Nanobody variants against barstar

The target is barstar, the barnase inhibitor, from Actinomycetes.

Target sequence: MGPVRGGGKPLRRPAGAAPAPLRAAAGVPAAGRPAVPNLWAPFDATGRARWLDPALHHWPGQDRPAGGTYHLDGRHVTDAEGFFCALGEAVNGPGGYFGRCLNGLSDALTGGFGATGPFTLVWHDHETARRCLGVRPLTAYPVTFPELLSFFREKHVEVVLA

Starting nanobody, numbered sequentially rather than by an antibody scheme: QVQLVETGGGLVQPGGSLRLSCTASGYTASFSLDNWVRQAPGKGLEWLSGINEEGDSTYYVDSVKGRFTISRDNAKNTLYLQMNSLQPDDTAVYFCARVVIDEEDEELRTYWGQGTQVTVSS

Computed backbone of the complex, before any changes:
């Protein structure tokens, strides 16, 4: 499947994309939107891509200003779809969205999806993506780890590998 | 609506084992994932493990990898967590969680069980 170009911006939603605080009161988490990150990880690439459809609805109504720092959990970034799932959660919390392809990410960096570039991205456990994203000859995915680093450099997003 | 019920918690000595079960009932979307999440005393929710619909892809947080095994029995609509080599810092309330992608209303929904207490103490 080739890369999907363009990502339309959804209608604005109230600024409330910050995840609700996780709670132990009464012993049961509230039903609804994802309350913890990584719930997408068991999906294959097709399922991760489908995760991004409803995630498009989970962004704040207002952008945070440029210059922020976001922490990407790289432990499950084994394909391009996983990268975008993890990125959306890094920027906008569990179930969050920040693009689904490089063109959409470029658009998101200009605003309208919860954050404005440039910013700093701390990529924890980045070696998973280095090993898996297009580095191996047997994968035909369009997004590689070096390509992502080059993309971020071009967009003036500082990536800190951890 | 999905309804989830956990069983199998209890008190166990360090090094012991427990098997948690989570039985789902009610409407189930055609696209769903099952997960185990825990909450230790005074801590936030911690994702532990997840499994796809077919049961052939499993994922774990590093702290439980090799000790915990997630599985499912689709005929019984039941999710399992086999926990071996339990230690005191595994003491927590354990929740099963089912994530549903409902295409009709375009929402991610996470349904939670009531939780089952696991206490690892000598």
């Amino acid at each position: 499947m080739g890369p999907v170009r363009g990502g339309g911006k959804p209608l604005r939603r109230p600024a409330g994309a910050a995840p609700a605080p996780l709670r132990a009161a009464a012993g049961v988490p509230a039903a609804g939107r994802p309350a913890v990150p990584n719930l997408w990880a068991p999906f294959d690439a097709t399922g991760r891509a489908r995760w991004l459809d409803p995630a498009l609805h989970h962004w704040p109504g207002q952008d945070r200003p440029a210059g922020g720092t976001y922490h990407l959990d790289g432990r499950h970034v084994t394909d391009a779809e996983g990268f975008f799932c993890a990125l959306g959660e890094a920027v906008n919390g569990p179930g969050g969205y920040f693009g689904r392809c490089l063109n959409g990410l470029s658009d998101a960096l200009t605003g309208g999806f919860g954050a404005t570039g440039p910013f700093t991205l701390v990529w924890h456990d980045h070696e998973t993506a280095r090993r898996c994203l297009g580095v191996r000859p047997l994968t035909a995915y369009p997004v590689t780890f070096p390509e992502l680093l080059s993309f971020f450099r071009e967009k003036h997003v500082e990536v800190v590998l951890a | 609506q999905v309804q989830l019920v956990e069983t199998g918690g209890g008190l166990v000595q360090p090094g012991g084992s427990l098997r948690l079960s989570c039985t789902a009932s009610g409407y189930t979307a055609s696209f769903s994932l099952d997960n185990w999440v825990r909450q230790a005393p005074g801590k936030g929710l911690e994702w532990l493990s997840g499994i796809n619909e077919e049961g052939d892809s499993t994922y774990y947080v590093d702290s439980v990898k090799g000790r915990f095994t997630i599985s499912r029995d689709n005929a019984k609509n039941t999710l399992y967590l086999q926990m071996n080599s339990l230690q005191p810092d595994d003491t927590a309330v354990y929740f099963c969680a089912r994530v549903v992608i409902d295409e009709e209303d375009e929402e991610l929904r996470t349904y939670w069980g009531q939780g089952t207490q696991v206490t690892v103490s000598s």

All structures and binding outcomes here are computed predictions, not measurements.

If binder leucine 108 to aspartate is tested, it should come out far behind the starting design. Leu108, in CDR3, rests against target Pro34, Trp51, Pro54 and His58, and the mutant cannot be placed reliably on the target. The probable cause is the cost of burying a carboxylate among these rings.

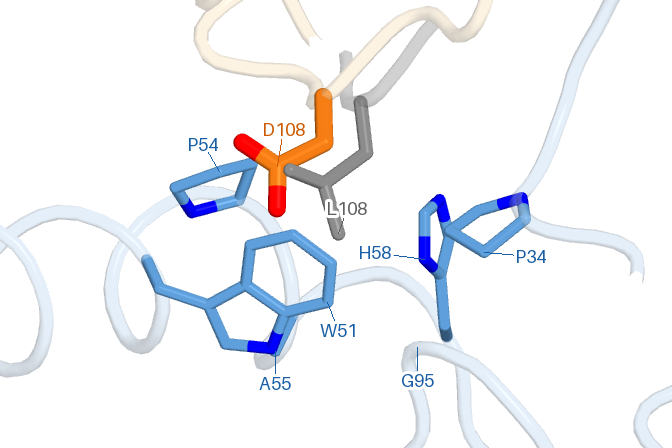
Leucine 108 to aspartate, overlaid on the earlier pose near target Pro34, Trp51, Pro54 and His58, with the old side chain gray, the new one orange and target residues blue. Throughout, dashed lines are the polar contacts of just the one model drawn; some don't hold up in repeat predictions, and the text doesn't count them.

Asparagine 35 to lysine in the binder: likely a far poorer binder than the starting design. Asn35, in CDR1, touches target Leu39. No dependable complex emerges with lysine, whose long, charged side chain may fit badly beside that leucine.

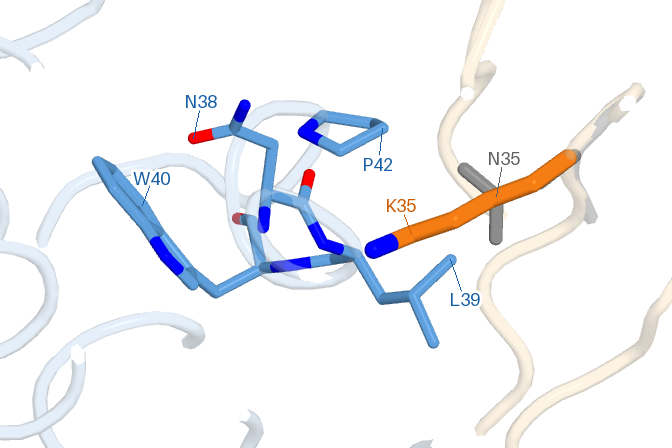
Asparagine 35 to lysine, overlaid on the earlier pose near target Asn38, Leu39, Trp40 and Pro42.

Binding is evaluated for tyrosine 59 to phenylalanine with threonine 110 to aspartate, which together hurt predicted binding. Tyr59, in CDR2, lies against target Ala41 and Pro42 and hydrogen bonds to the Ala41 backbone. Thr110, in CDR3, makes a backbone-to-backbone hydrogen bond with target Gly32. The mutant's pose is uncertain, and the lost hydroxyl, the new charge or both could be responsible.

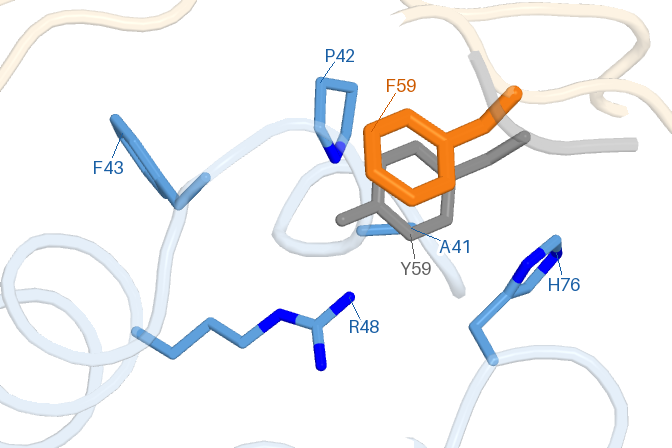
Tyrosine 59 to phenylalanine, with target Ala41, Pro42, Phe43 and His76.

Threonine 110 to arginine, tested alone, should fall behind the starting design. The bond to target Gly32 needs no particular side chain in principle, yet this mutant has no well-defined pose. Arginine may be too large or too polar for the space beside that bond.

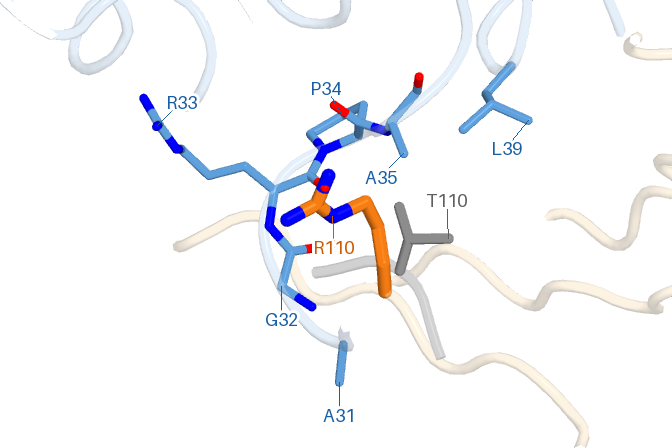
Threonine 110 to arginine, overlaid on the earlier pose near target Gly32, Arg33, Pro34 and Leu39.

Threonine 110 to valine: likely a better binder than the starting design. Valine keeps the backbone bond to target Gly32 and adds packing against Pro34 and Leu39. Exchanging a hydroxyl for a methyl preserves the branched shape and plausibly suits these nonpolar neighbors. The pose shifts, bringing binder Val99 onto target Phe43 and binder Asp62 near the similarly charged target Asp125, while binder Ile101 and Leu108 leave target Pro54 and His58, respectively. This mutant becomes the working design.

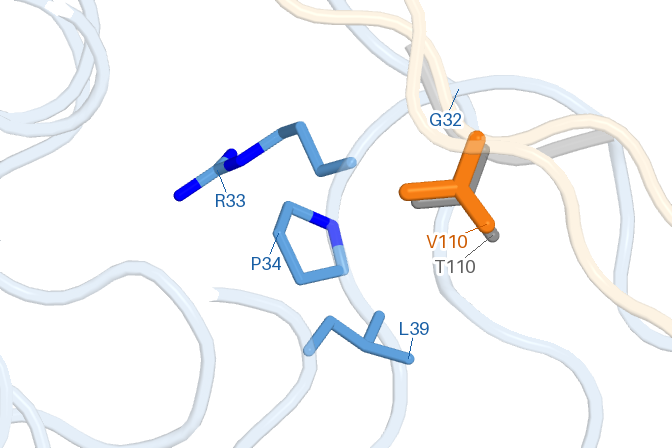
Threonine 110 to valine, with target Gly32, Arg33, Pro34 and Leu39.

Binding is evaluated for valine 99 to tryptophan, which is predicted to hurt it severely. Val99, in CDR3, nestles against target Leu39, Phe43 and Trp51. Tryptophan is also hydrophobic, but yields no trustworthy pose, suggesting that its rings are too bulky here. Val99 stays.

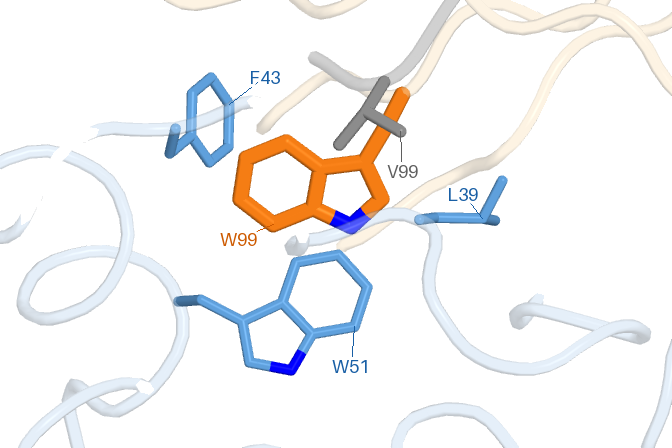
Valine 99 to tryptophan, with target Leu39, Phe43 and Trp51.

If leucine 33 to isoleucine and leucine 108 to lysine are tested together, they should trail the working design by a wide margin. Leu33, in CDR1, contacts target Pro42 and Phe43, while Leu108 covers target Pro34, Trp51 and Pro54. The mutant's placement is unresolved. A charge at 108 is again suspect, but its effect cannot be separated from the altered branching at 33.

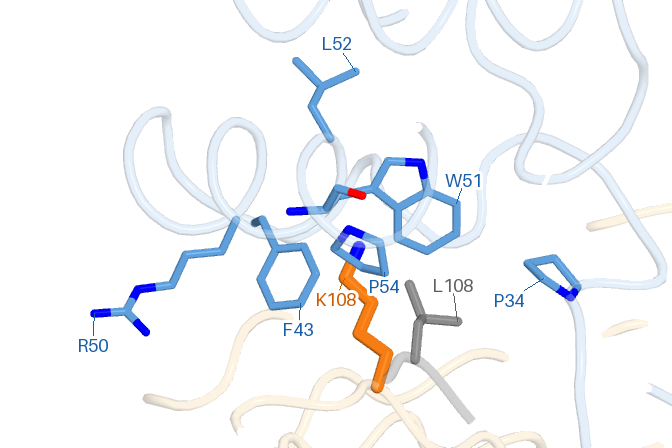
Leucine 108 to lysine, overlaid on the earlier pose near target Pro34, Trp51 and Pro54.

Valine 110 to glycine: likely a much weaker binder than the working design. Glycine removes the side chain that meets target Pro34 and Leu39, and no convincing pose remains. Its flexibility may also loosen the backbone that bonds to target Gly32.

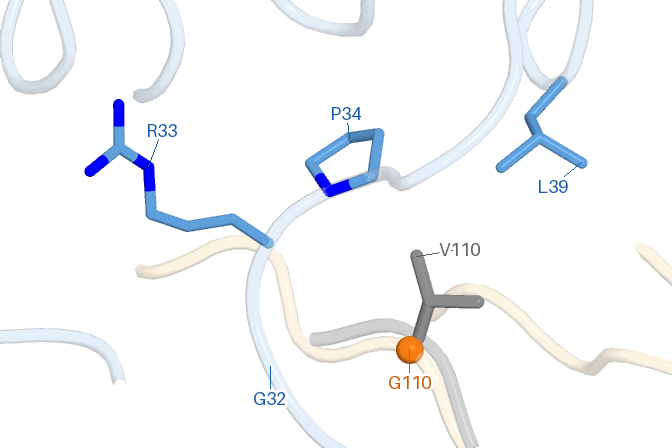
Valine 110 to glycine, overlaid on the earlier pose near target Gly32, Pro34 and Leu39.

Binding is evaluated for isoleucine 101 to glutamate, which sharply weakens it in the prediction. Ile101, in CDR3, lies against target Phe43, Arg50 and Trp51. In a shifted pose, glutamate gives up that packing and forms a salt bridge with Arg50, while binder Glu103 loses its own bridge to that arginine. The mutant apparently sacrifices hydrophobic contact merely to swap salt bridges.

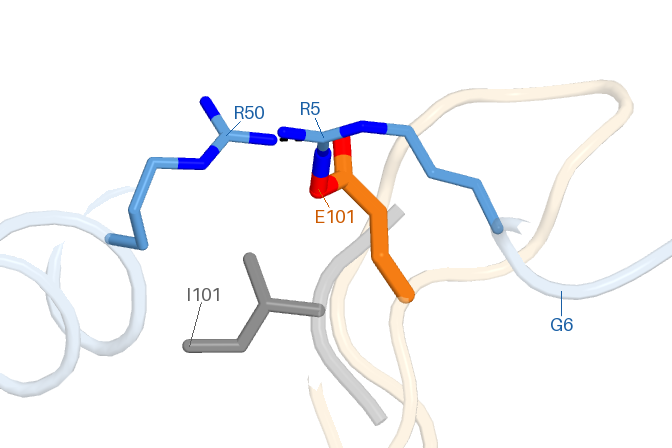
Isoleucine 101 to glutamate, with the old binder overlaid on the new pose near target Arg5, Gly6 and Arg50.

If glycine 50 to glutamate is tested in the binder, it should land far behind the working design. This CDR2 glycine only grazes target Pro42, yet the mutant has no credible binding position. There may be too little room for a charged side chain.

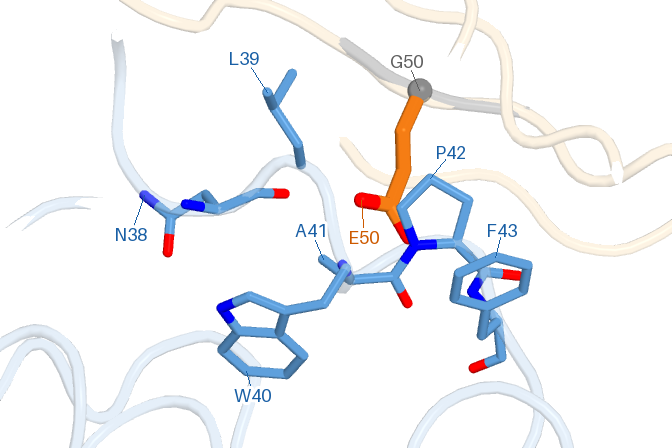
Glycine 50 to glutamate, overlaid on the earlier pose near target Asn38 through Phe43.

Asparagine 35 to threonine with isoleucine 101 to valine: likely a poorer binder than the working design. Position 35 loses target Leu39, and position 101 trades target Phe43, Arg50 and Trp51 for Pro54. As the pose moves, binder Val99 leaves Phe43 and binder Glu103 loses its salt bridge. These losses seem to outweigh any relief from binder Asp62 moving away from target Asp125, though neither mutation can be blamed alone.

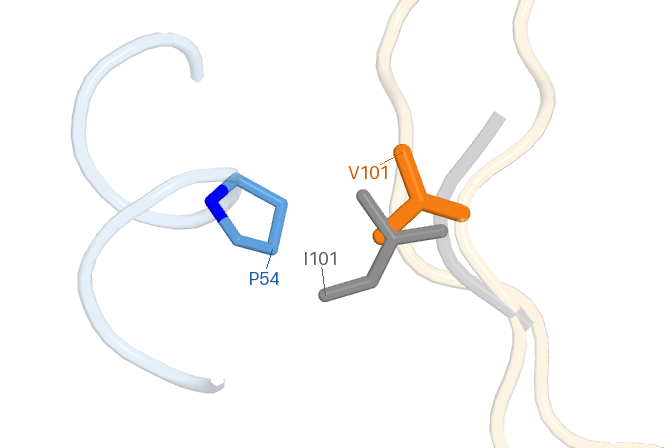
Isoleucine 101 to valine, with the old binder overlaid on the new pose near target Pro54.

Binding is evaluated for tyrosine 111 to threonine, which is expected neither to help nor to hurt. The CDR3 tyrosine's contact with target Ala31 disappears. In possible compensation, framework Leu45 and Val61 reach target Ala35 and Arg75, respectively, and framework Trp112 hydrogen bonds to the backbone of target Ala30. The working design keeps Tyr111.

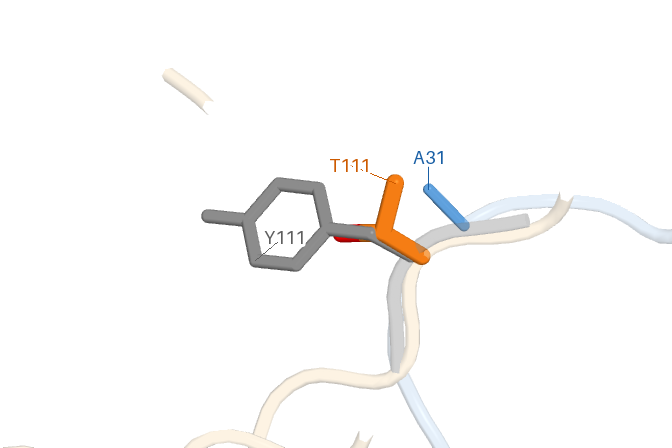
Tyrosine 111 to threonine, with target Ala31.

If leucine 108 to isoleucine is tested, it should come out about level with the working design. Despite a shift in pose, isoleucine meets the same target residues, Pro34, Trp51 and Pro54. This patch seems to need nonpolar bulk more than a particular branching pattern. Leu108 is retained.

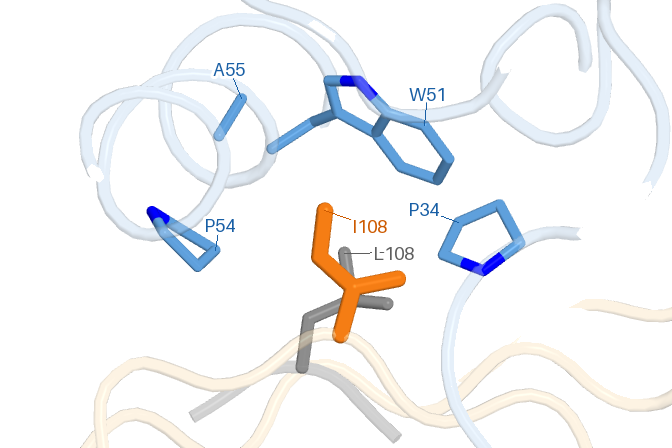
Leucine 108 to isoleucine, with target Pro34, Trp51, Pro54 and Ala55.

Glutamate 106 to phenylalanine: likely on par with the working design. Glu106, in CDR3, just brushes target Pro54, and in a shifted pose phenylalanine only skims Asp53 and Pro54. The position is probably too peripheral for the ring to matter, and the mutation is not kept.

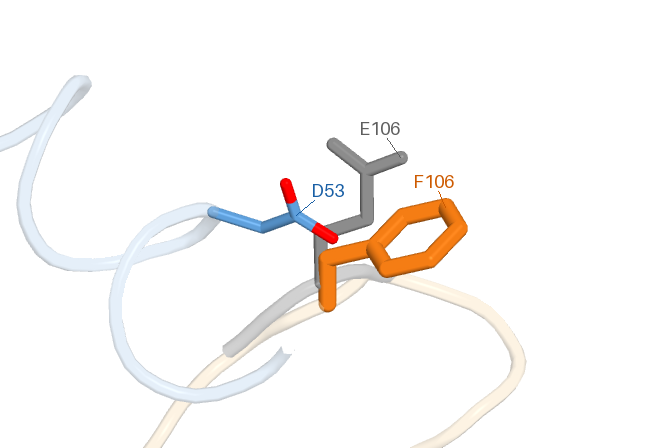
Glutamate 106 to phenylalanine, with the old binder overlaid on the new pose near target Asp53.

Binding is evaluated for arginine 109 to methionine, which helps predicted binding. Arg109, in CDR3, hardly reaches target Gly32, whereas methionine settles against Ala31 and Gly32. Binder Glu106 also comes into contact with target Asp53. An uncharged, flexible side chain may lie more easily on this loop of small residues. Met109 joins the working design.

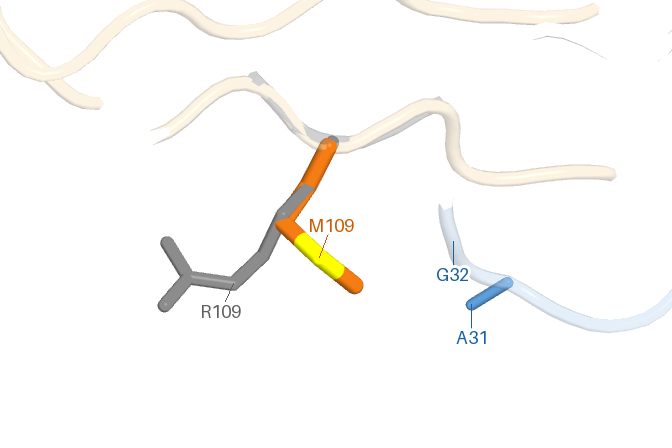
Arginine 109 to methionine, with target Ala31 and Gly32.

If phenylalanine 31 to tyrosine and leucine 33 to asparagine are tested together, they should come out far ahead of the working design. In CDR1, Tyr31 keeps phenylalanine's contacts with target Phe43, Gly47 and Arg50 and adds Thr46. Asn33 still touches target Pro42 and Phe43 and gains a hydrogen bond to the Leu39 backbone. Both add a polar group without surrendering contacts, which may explain the gain, but their separate contributions are unknown. Both are kept.

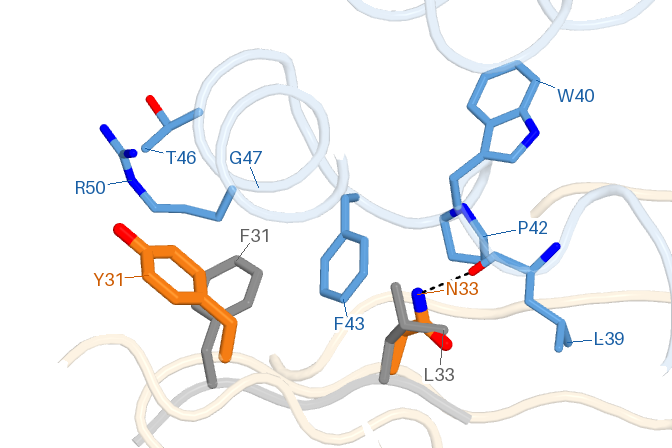
Phenylalanine 31 to tyrosine and leucine 33 to asparagine, with target Leu39, Pro42, Phe43, Thr46, Gly47 and Arg50.

The best design overall carries Tyr31, Asn33, Met109 and Val110, and is predicted to bind far better than the starting nanobody, with a confidently modelled interface.

Final sequence: QVQLVETGGGLVQPGGSLRLSCTASGYTASYSNDNWVRQAPGKGLEWLSGINEEGDSTYYVDSVKGRFTISRDNAKNTLYLQMNSLQPDDTAVYFCARVVIDEEDEELMVYWGQGTQVTVSS

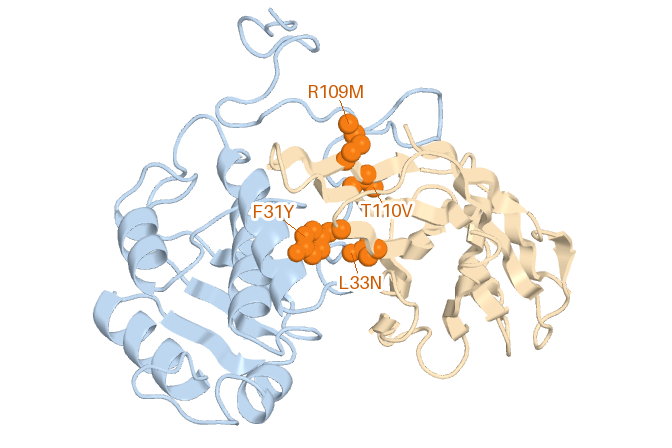
The final complex, with the target pale blue, the binder pale orange and side chains that differ from the start as orange spheres.

Against this target, the predictions favor moderately sized aliphatic side chains at binder positions 99, 101, 108 and 110, covering target Pro34, Leu39, Phe43, Trp51 and Pro54. Valine suits 99 and 110, isoleucine suits 101, and either leucine or isoleucine serves at 108. Around this core, they favor methionine at 109, with the backbone bond from 110 to target Gly32 and the salt bridge from binder Glu103 to target Arg50 preserved. In CDR1, they favor Tyr31 together with Asn33, combining packing with a hydrogen bond to the target backbone, alongside Asn35. Binder Tyr59 and framework Leu45, Trp47, Phe95 and Trp112 extend the modelled contact surface.

The predictions disfavor charge at binder positions 101, 108 and 110, lysine at 35, glutamate at 50, an oversized ring at 99 and loss of the side chain at 110. Positions 106 and 111 appear more tolerant, though the substitutions tried there bring no predicted gain.